# Antibody Fv swaps against the NSD3 SET domain

The binder, an antibody Fv, covers a patch of strands and adjoining loops on the SET domain of the human histone-lysine N-methyltransferase NSD3. This surface mixes aromatic side chains with acidic and basic ones. All structures and binding outcomes here come from computed predictions, with nothing measured.

Target: PDAEIIKTERRGWGLRTKRSIKKGEFVNEYVGELIDEEECRLRIKRAHENSVTNFYMLTVTKDRIIDAGPKGNYSRFMNHSCNPNCETQKWTVNGDVRVGLFALCDIPAGMELTFNYN

Starting Fv: VH: EVQLLESGGGLVQPGGSLRLSCAASGFTFSSNTMSWVRQAPGKGLEWVSSIRGSGGTTYYADSVKGRFTISRDNSKNTLYLQMNSLRAEDTAVYYCAREVSTDGSYNDLEWVWGQGTTVTVSS VL: QAVLTQPASLSASPGASASLTCTLRSGINVGRYFIYWYQQKPGSPPQYLLRYLSDSFKQQGSGVPSRFSGSKDASANAGILLISGLQSEDEADYYCMIQHNNAEVFGGGTKLTVL

This is the structural model for those sequences.
């Protein structure tokens, strides 16, 4: 693949591109299971009971969360930045919300991929 | 109803300067990337410049870098293009456009074009 | 080689279909980009038609008839605008565009004639 998981000092794991990426390029889909807030709270509670500390939840809209833990892809390792190089785009496909990640600018090979979680 | 209205075109000699304006209405101007696209007589479309909603990030075609400056005034819902050191090849209709991308929003907006303003660079 | 290449002209009969291609330069993977499509009639500004990345990520412009659709031919490294059920008002210039390398790049345009 053209990205690799890296260890960071503050957030555990991150994702670094192995290739240059051009502005406007589709990077990947943020893949996971669509759940509501109540199910999200339950999953977090169960994870804490089992000493799991890594969560890959992306809030899409009110009461709609993508849980990338069980069924995610490499995108789940992308960290937050207030000054990101990627953006999420939220799409409705056959009544379901899906999230694509797109490059905001040219991104050199070796650079960490980030988006604004908010 | 989204509207984009360009103004400021005209006849100018080579080496001169001109400032184009685009008055925007019918949408949240500050949330949208705006662009200038030009079309020389009998020719195709050529992208000139873009500016993101906050105004903090700008992009320029190589053919205009160092000569043109894109800016916006979000309090007046107005996009600008300052054109300096004009050349004959800058002769074109200049279109203001709202791009589809927004900073982190749902991607349900569509590209909108203005009516254009004509710039003629001739001695 | 140009970043985007479109045939200069295409002719088709009313009621038929037209397939307009937008071929990306070797080394630029069509699968990774939204292909934007615009229609321009003589004396008028361009009008947005649609954009297509994949069947999951695509958008039709408001008021654009469903007989206009986007697709891609990966083996040809090309975006495709399909216009079915051609009508006389479809006669126009058609441009494709991608965002690439901190820029926006238009194709040269295709003049569609409906005979």
């Amino acid at each position: 693949p053209d990205a690799e998981i890296i260890k960071t000092e503050r957030r555990g794991w991150g994702l670094r591109t192995k290739r240059s990426i051009k502005k406007g390029e589709f990077v990947n889909e943020y893949v996971g299971e669509l759940i509501d807030e109540e199910e999200c709270r339950l999953r977090i509670k169960r994870a804490h009971e089992n000493s799991v500390t890594n969560f890959y939840m992306l809030t899409v809209t009110k009461d709609r969360i993508i849980d990338a833990g069980p069924k995610g892809n490499y995108s789940r390792f992308m960290n937050h930045s207030c000054n990101p190089n990627c953006e999420t785009q939220k799409w409705t496909v056959n009544g379901d919300v899906r999230v694509g990640l797109f490059a905001l600018c040219d991104i050199p090979a070796g650079m960490e991929l980030t988006f604004n979680y908010n | 109803e989204v509207q984009l209205l360009e103004s400021g075109g005209g006849l100018v000699q080579p080496g001169g300067s001109l400032r184009l304006s685009c008055a925007a209405s019918g949408f949240t101007f500050s949330s949208n990337t705006m662009s200038w696209v030009r079309q020389a007589p009998g020719k195709g479309l050529e992208w000139v410049s873009s500016i993101r909603g906050s105004g903090g990030t700008t992009y320029y075609a190589d053919s205009v870098k160092g000569r043109f400056t894109i800016s916006r005034d979000n309090s007046k819902n107005t996009l600008y293009l300052q054109m300096n050191s004009l050349r004959a090849e800058d002769t074109a209709v200049y279109y203001c456009a709202r791009e589809v991308s927004t900073d982190g929003s749902y991607n349900d907006l569509e590209w909108v074009w203005g009516q254009g303003t004509t710039v003629t660079v001739s001695s | 080689q140009a970043v985007l290449t479109q045939p200069a002209s295409l002719s088709a009969s009313p009621g038929a279909s037209a397939s307009l291609t937008c071929t990306l330069r070797s080394g630029i993977n069509v699968g990774r980009y939204f292909i934007y499509w615009y229609q321009q009639k003589p004396g008028s500004p361009p009008q947005y038609l649609l954009r297509y990345l994949s069947d999951s990520f695509k958008q039709q412009g408001s008021g654009v008839p469903s007989r206009f659709s986007g697709s891609k031919d990966a083996s040809a490294n090309a975006g495709i605008l399909l216009i079915s059920g051609l009508q006389s008002e479809d006669e126009a210039d058609y441009y494709c565009m991608i965002q690439h390398n901190n820029a926006e790049v238009f194709g040269g345009g295709t003049k569609l004639t409906v005979l």

Numbering runs sequentially along each chain, without an antibody scheme. Binder residues are marked VH or VL, and unmarked residues belong to the target. Each mutant is compared with the parent, the best design up to that point.

## Tyrosine in place of VL His100

VL His100, in CDR-L3, rests against target Lys22. The mutant comes out behind in the prediction and is dropped. It has no reliably modelled pose, so contacts cannot explain the loss.

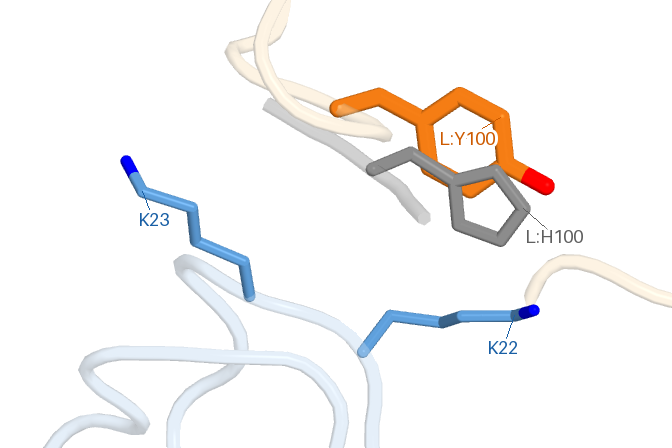
Tyrosine in place of VL His100 near target Lys22 and Lys23, with the old side chain gray, the new one orange and target residues blue. Each close-up shows one of several predicted models, with close polar atoms joined by dashes; the description keeps to bonds found in a majority of the models.

## Histidine, aspartate and glutamine in place of VL Arg32, VL Gln99 and VL Glu104

VL Arg32, in CDR-L1, forms salt bridges with target Asp2 and Glu25, lies against the like-charged Arg19 and shares a backbone hydrogen bond with Phe26. In CDR-L3, VL Gln99 grazes Lys23 and Gly24, and VL Glu104 grazes Lys23.

Together the swaps are predicted to destabilize the complex severely, and the parent stays. The new pose is uncertain. Losing the arginine's salt bridges is a plausible cause, though no swap is isolated.

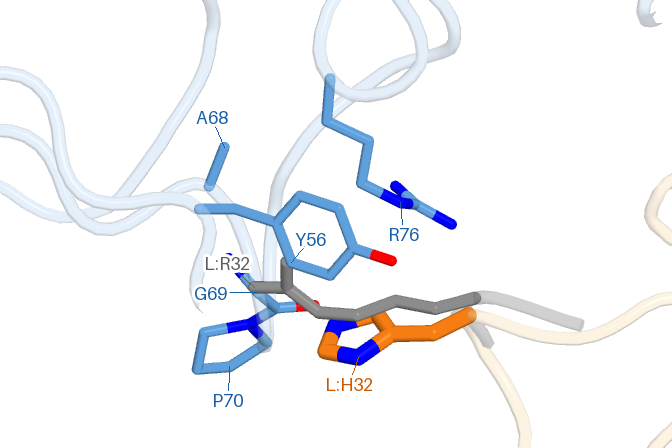
Histidine in place of VL Arg32, with the old binder laid onto the new pose and target Tyr56, Pro70 and Arg76 among the residues drawn.

## Asparagine, histidine and serine in place of VL Arg32, VL Phe34 and VL Asn102

Besides the salt-bridging arginine, this mutant replaces VL Phe34 in CDR-L1, which sits against target Trp91 and Phe102, and VL Asn102 in CDR-L3, which touches Lys23 and hydrogen-bonds to Asp106.

It scores far below the parent and is set aside. No dependable pose emerges, and lost charge pairing, aromatic packing or hydrogen bonding could each contribute.

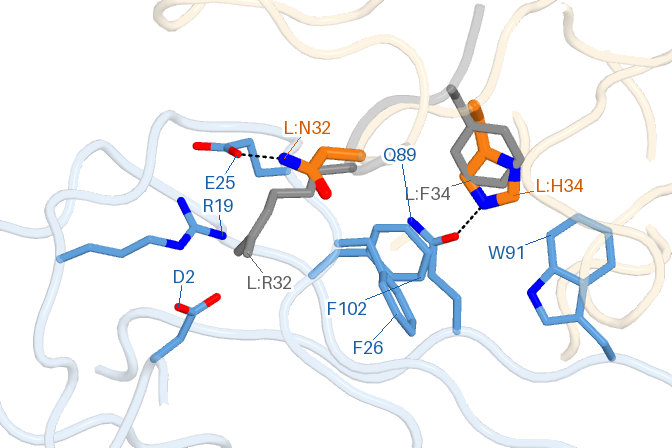
Asparagine and histidine in place of VL Arg32 and VL Phe34, with target residues including Asp2, Glu25, Trp91 and Phe102.

## Tyrosine and serine in place of VL Ser56 and VL Asn101

VL Ser56, in CDR-L2, hydrogen-bonds to target Arg98. VL Asn101, in CDR-L3, touches and hydrogen-bonds to Lys22. The pair is expected to help, and this mutant becomes the parent.

VL Tyr56 lies against Arg98, as its neighbour VL Phe57 now does, while VL Ser101 only brushes Lys22, Lys23 and Asp106. VH Tyr106 trades contact with Thr61 for Trp91. An aromatic ring offers arginine a broad packing surface, which may explain the gain, but either swap could be responsible.

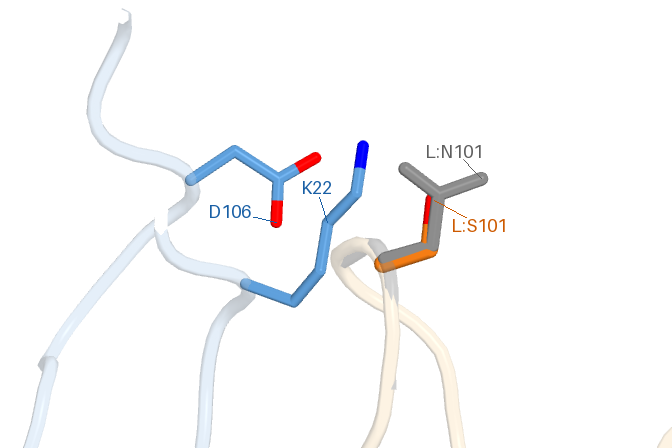
Serine in place of VL Asn101, with target Lys22 and Asp106.

## Proline and serine in place of VH Val100 and VL Tyr56

VH Val100, in CDR-H3, has no consistent target contact, while VL Tyr56 covers Arg98. The prediction puts this mutant far behind, without a trustworthy pose, and neither swap is kept. Serine gives up the ring and proline may distort CDR-H3, but the effects cannot be separated.

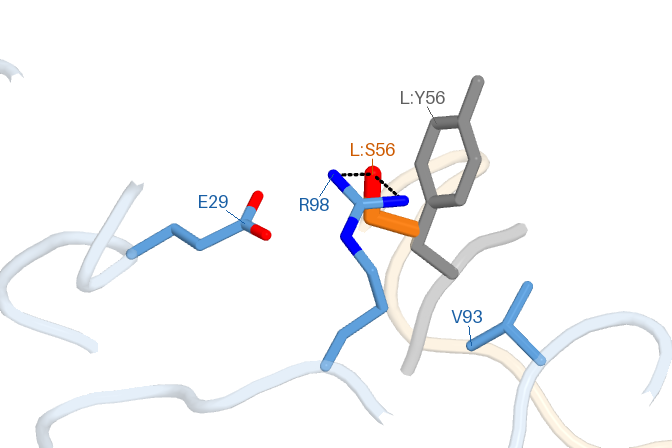
Serine in place of VL Tyr56, with target Glu29, Val93 and Arg98.

## Glutamate and methionine in place of VH Tyr59 and VL Phe34

VH Tyr59, in CDR-H2, touches target Lys23 and hydrogen-bonds to the Leu104 backbone. VL Phe34 meets Trp91 and Phe102. The mutant scores about level with the parent, which stays.

VH Glu59 forms a salt bridge with Lys23, and VL Met34 keeps both aromatic partners, suggesting that a flexible hydrophobic side chain can serve there. VH Arg52 takes over the bond to Leu104, and VH Gly104 gains backbone bonds to Thr88 and Lys90. These gains may be offset as VL Tyr33 loses its hydrogen bond to Glu25 and VL Gln59 leaves Trp91.

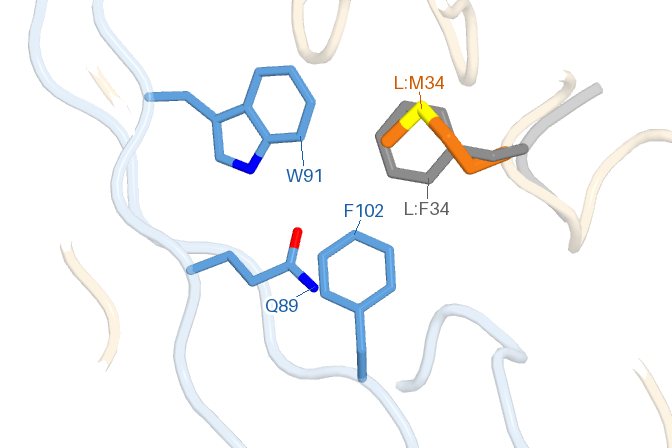
Methionine in place of VL Phe34, with target Gln89, Trp91 and Phe102.

## Glycine in place of VH Tyr106

VH Tyr106, in CDR-H3, presses against target Lys90 and Trp91. This single swap is expected to hurt badly and is dropped. The pose becomes uncertain, probably because glycine removes the ring's packing and loosens the loop.

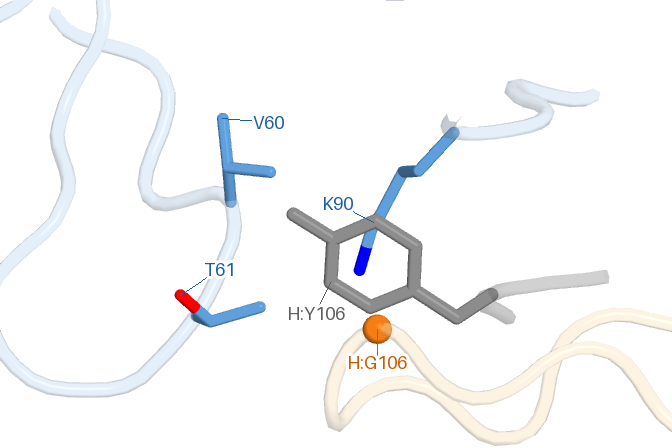
Glycine in place of VH Tyr106, with the old binder laid onto the new pose and target Val60, Thr61 and Lys90 drawn.

## Aspartate and tyrosine in place of VH Ser105 and VL His100

VH Ser105, in CDR-H3, makes no lasting target contact, and VL His100 touches Lys22. The parent is retained, as the mutant scores below it.

VH Asp105 forms a salt bridge with Lys90, and VL Tyr100 stays on Lys22. VH Tyr106 and VL Ser101 gain hydrogen bonds, while VL Phe57 loses contact with Glu29. These mostly favorable changes do not explain the decline, which echoes that of VL Tyr100 alone.

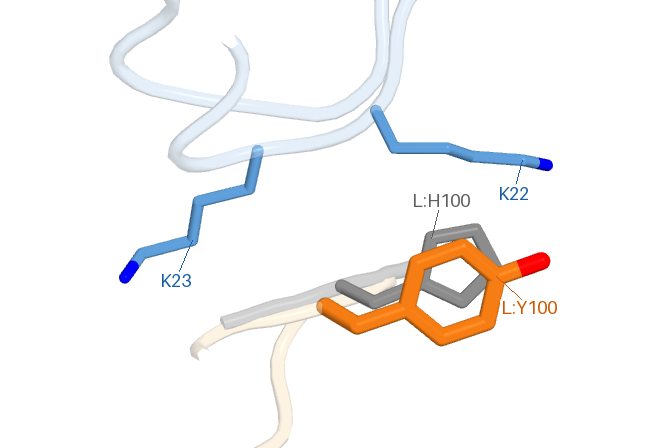
Tyrosine in place of VL His100, with target Lys22 and Lys23.

## Aspartate, arginine and tyrosine in place of VH Ser105, VL Tyr33 and VL His100

The previous pair returns with a swap at VL Tyr33, a CDR-L1 residue that touches and hydrogen-bonds to target Glu25. The prediction is roughly a tie, so the parent stands.

VL Arg33 forms a salt bridge with Glu25. VH Asp105 pairs with Lys90 and hydrogen-bonds to Thr92, and VL Tyr100 remains on Lys22. Only the arginine distinguishes this mutant from the previous one, so it appears to recover the lost ground, likely through charge pairing.

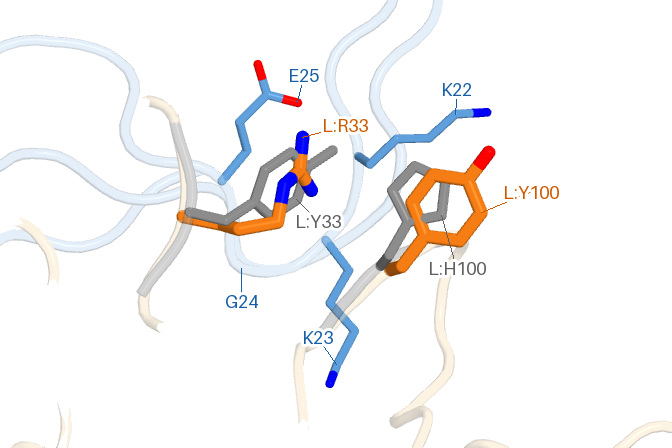
Arginine and tyrosine in place of VL Tyr33 and VL His100, with target Lys22 through Glu25.

## Arginine, tyrosine and tryptophan in place of VL Tyr33, VL His100 and VL Glu104

In the parent, VL Tyr33 bonds to target Glu25, VL His100 touches Lys22 and VL Glu104 just reaches Lys23. The combination is predicted to stabilize the complex, and all three swaps enter the new parent.

VL Arg33 lies against Glu25 in a salt bridge, VL Tyr100 meets Lys22, and VL Trp104 has no regular target contact. Hydrogen bonds appear from VL Ser101 to Asp106 and from VL Asn102 to Lys23, while VH Tyr59 stops packing against Lys23. The salt bridge probably contributes, and tryptophan may act indirectly on CDR-L3.

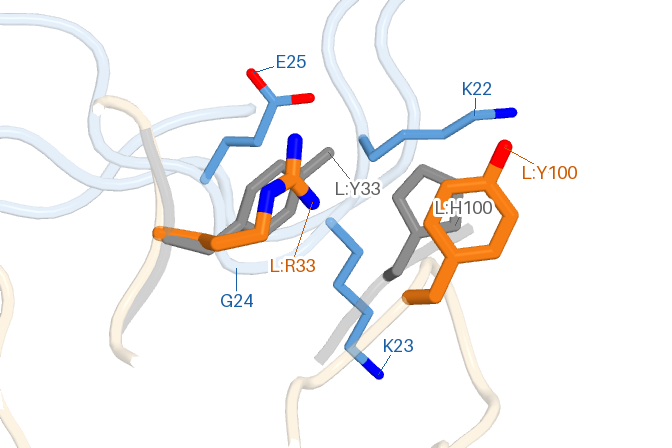
Target Lys22 through Glu25 beside arginine and tyrosine in place of VL Tyr33 and VL His100.

## Tyrosine in place of VH Asn32

VH Asn32, in CDR-H1, has no steady partner on the target. The swap leaves the prediction essentially unchanged and is not kept. Tyrosine finds no partner either, which may explain the tie, although VH Gly104 and VH Tyr106 gain hydrogen bonds to Lys90 and Gln89 respectively.

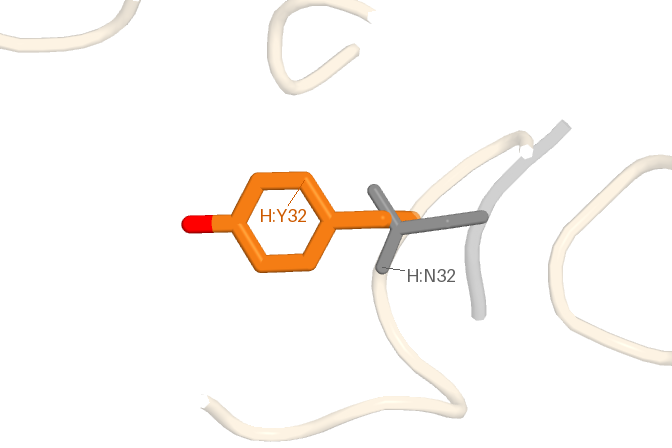
Tyrosine in place of VH Asn32, with no target residue close enough to draw.

## Tyrosine, methionine and serine in place of VH Asn32, VL Phe34 and VL Tyr56

VH Asn32 sits clear of the target, VL Phe34 contacts Trp91 and Phe102, and VL Tyr56 contacts Arg98. Scoring far below the parent, this mutant is discarded. Its pose is unreliable. The first two swaps were tolerated in other mutants, so suspicion falls on losing VL Tyr56, though a combined effect is possible.

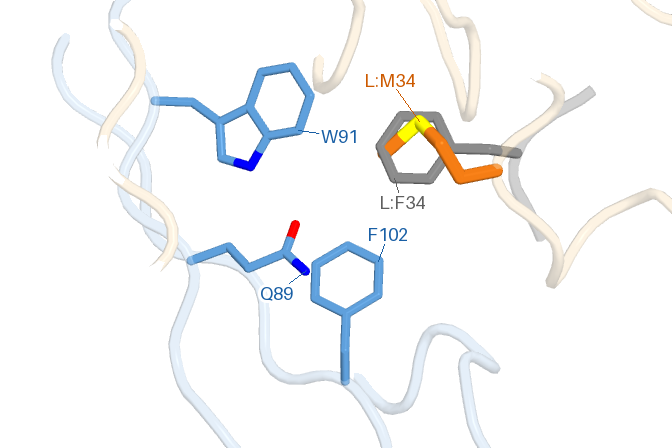
Methionine in place of VL Phe34, beside target Gln89, Trp91 and Phe102.

## Glutamine, alanine and methionine in place of VH Asn107, VL Tyr56 and VL Lys58

VH Asn107, in CDR-H3, touches target Trp91 and hydrogen-bonds to the Thr92 backbone. In CDR-L2, VL Tyr56 meets Arg98 and VL Lys58 meets Val93.

These swaps are expected to hurt greatly, and the parent holds. With no reliable pose, the cause is open: alanine cannot supply the ring's packing, and the longer glutamine may misplace a hydrogen bond.

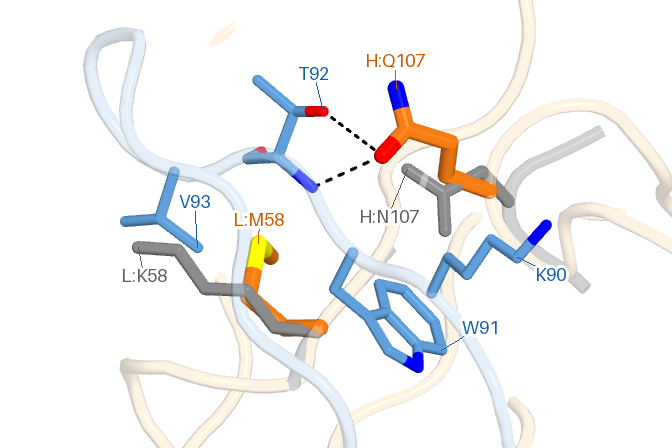
Glutamine and methionine in place of VH Asn107 and VL Lys58, with target Lys90 through Val93.

## Glycine and glutamate in place of VH Asn107 and VL Tyr56

The asparagine again starts on target Trp91 and Thr92, and the tyrosine on Arg98. The mutant comes out far behind in the prediction and is dropped, with its placement unresolved. Glutamate could in principle pair with Arg98, but any such attraction seems insufficient to replace the two original side chains.

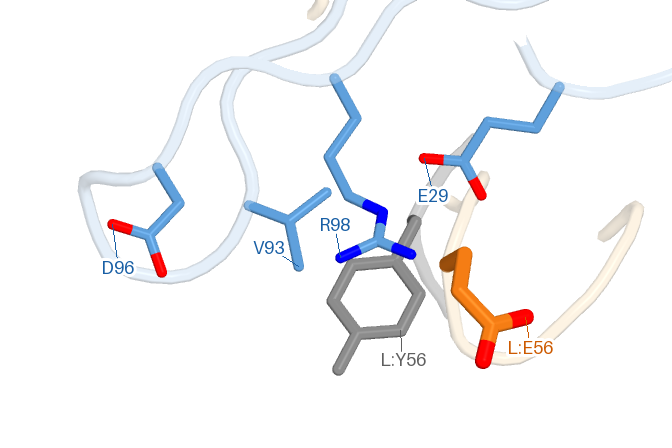
Glutamate in place of VL Tyr56, with target Glu29, Val93, Asp96 and Arg98.

## Glutamate in place of VH Arg52

VH Arg52, in CDR-H2, holds its positive charge near target Lys23. The mutant scores slightly above the parent and replaces it. VH Glu52 forms a salt bridge with Lys23, likely turning repulsion into attraction. VH Asn107 loses its packing against Trp91, which may limit the gain.

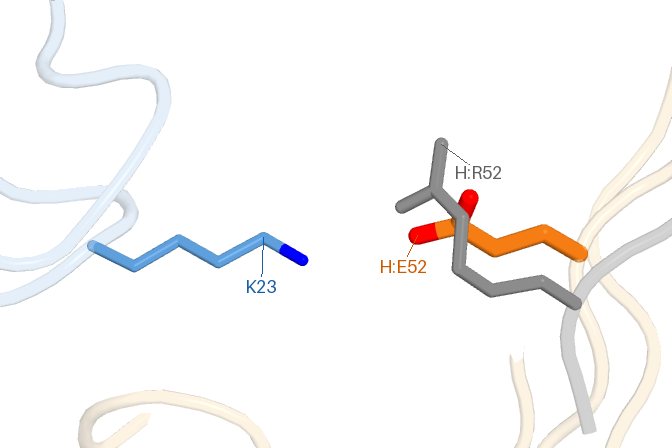
Glutamate in place of VH Arg52, with target Lys23.

## The resulting Fv and what the predictions favor

The best design is this last mutant, carrying VH Glu52, VL Arg33, VL Tyr56, VL Tyr100, VL Ser101 and VL Trp104. It scores far above the start, and its interface is predicted with moderate confidence.

Final Fv: VH: EVQLLESGGGLVQPGGSLRLSCAASGFTFSSNTMSWVRQAPGKGLEWVSSIEGSGGTTYYADSVKGRFTISRDNSKNTLYLQMNSLRAEDTAVYYCAREVSTDGSYNDLEWVWGQGTTVTVSS VL: QAVLTQPASLSASPGASASLTCTLRSGINVGRRFIYWYQQKPGSPPQYLLRYLSDYFKQQGSGVPSRFSGSKDASANAGILLISGLQSEDEADYYCMIQYSNAWVFGGGTKLTVL

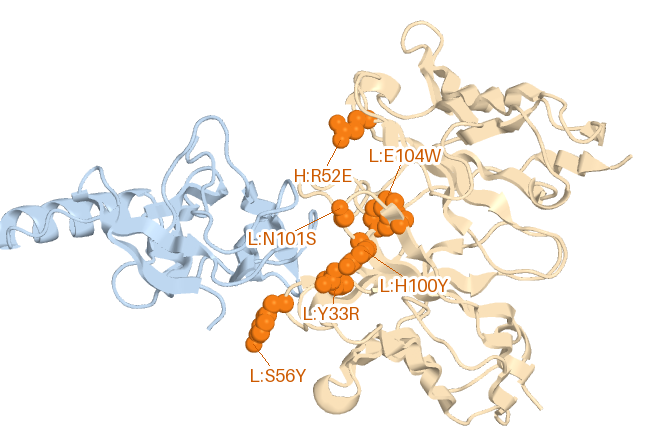
The whole final complex, with the target pale blue, the binder pale orange and side chains that differ from the start as orange spheres.

The predictions favor hydrophobic cover over target Phe26, Trp91 and Phe102, supplied by VL Phe34, VL Leu53 and VL Phe57. Methionine at VL 34 is tolerated in one combination. They also favor tyrosine at VH 106, which ends up against Thr92, and at VL 56, against Arg98. Every mutant that removes either ring falls far behind, although VL Tyr56 is never removed alone.

Around this centre, the models prefer complementary charges: arginine at VL 32 and VL 33 for Asp2 and Glu25 and, by a small margin, glutamate at VH 52 for Lys23. Small polar side chains at VL 101 and VL 102 supply hydrogen bonds to Asp106 and Lys23.

The predictions argue against glycine at VH 106, tyrosine at VL 100 on its own and, on evidence from combined swaps only, replacing VL Arg32 or VH Asn107. An added salt bridge does not by itself ensure a better prediction, as the mutants with VH Asp105 and VH Glu59 show.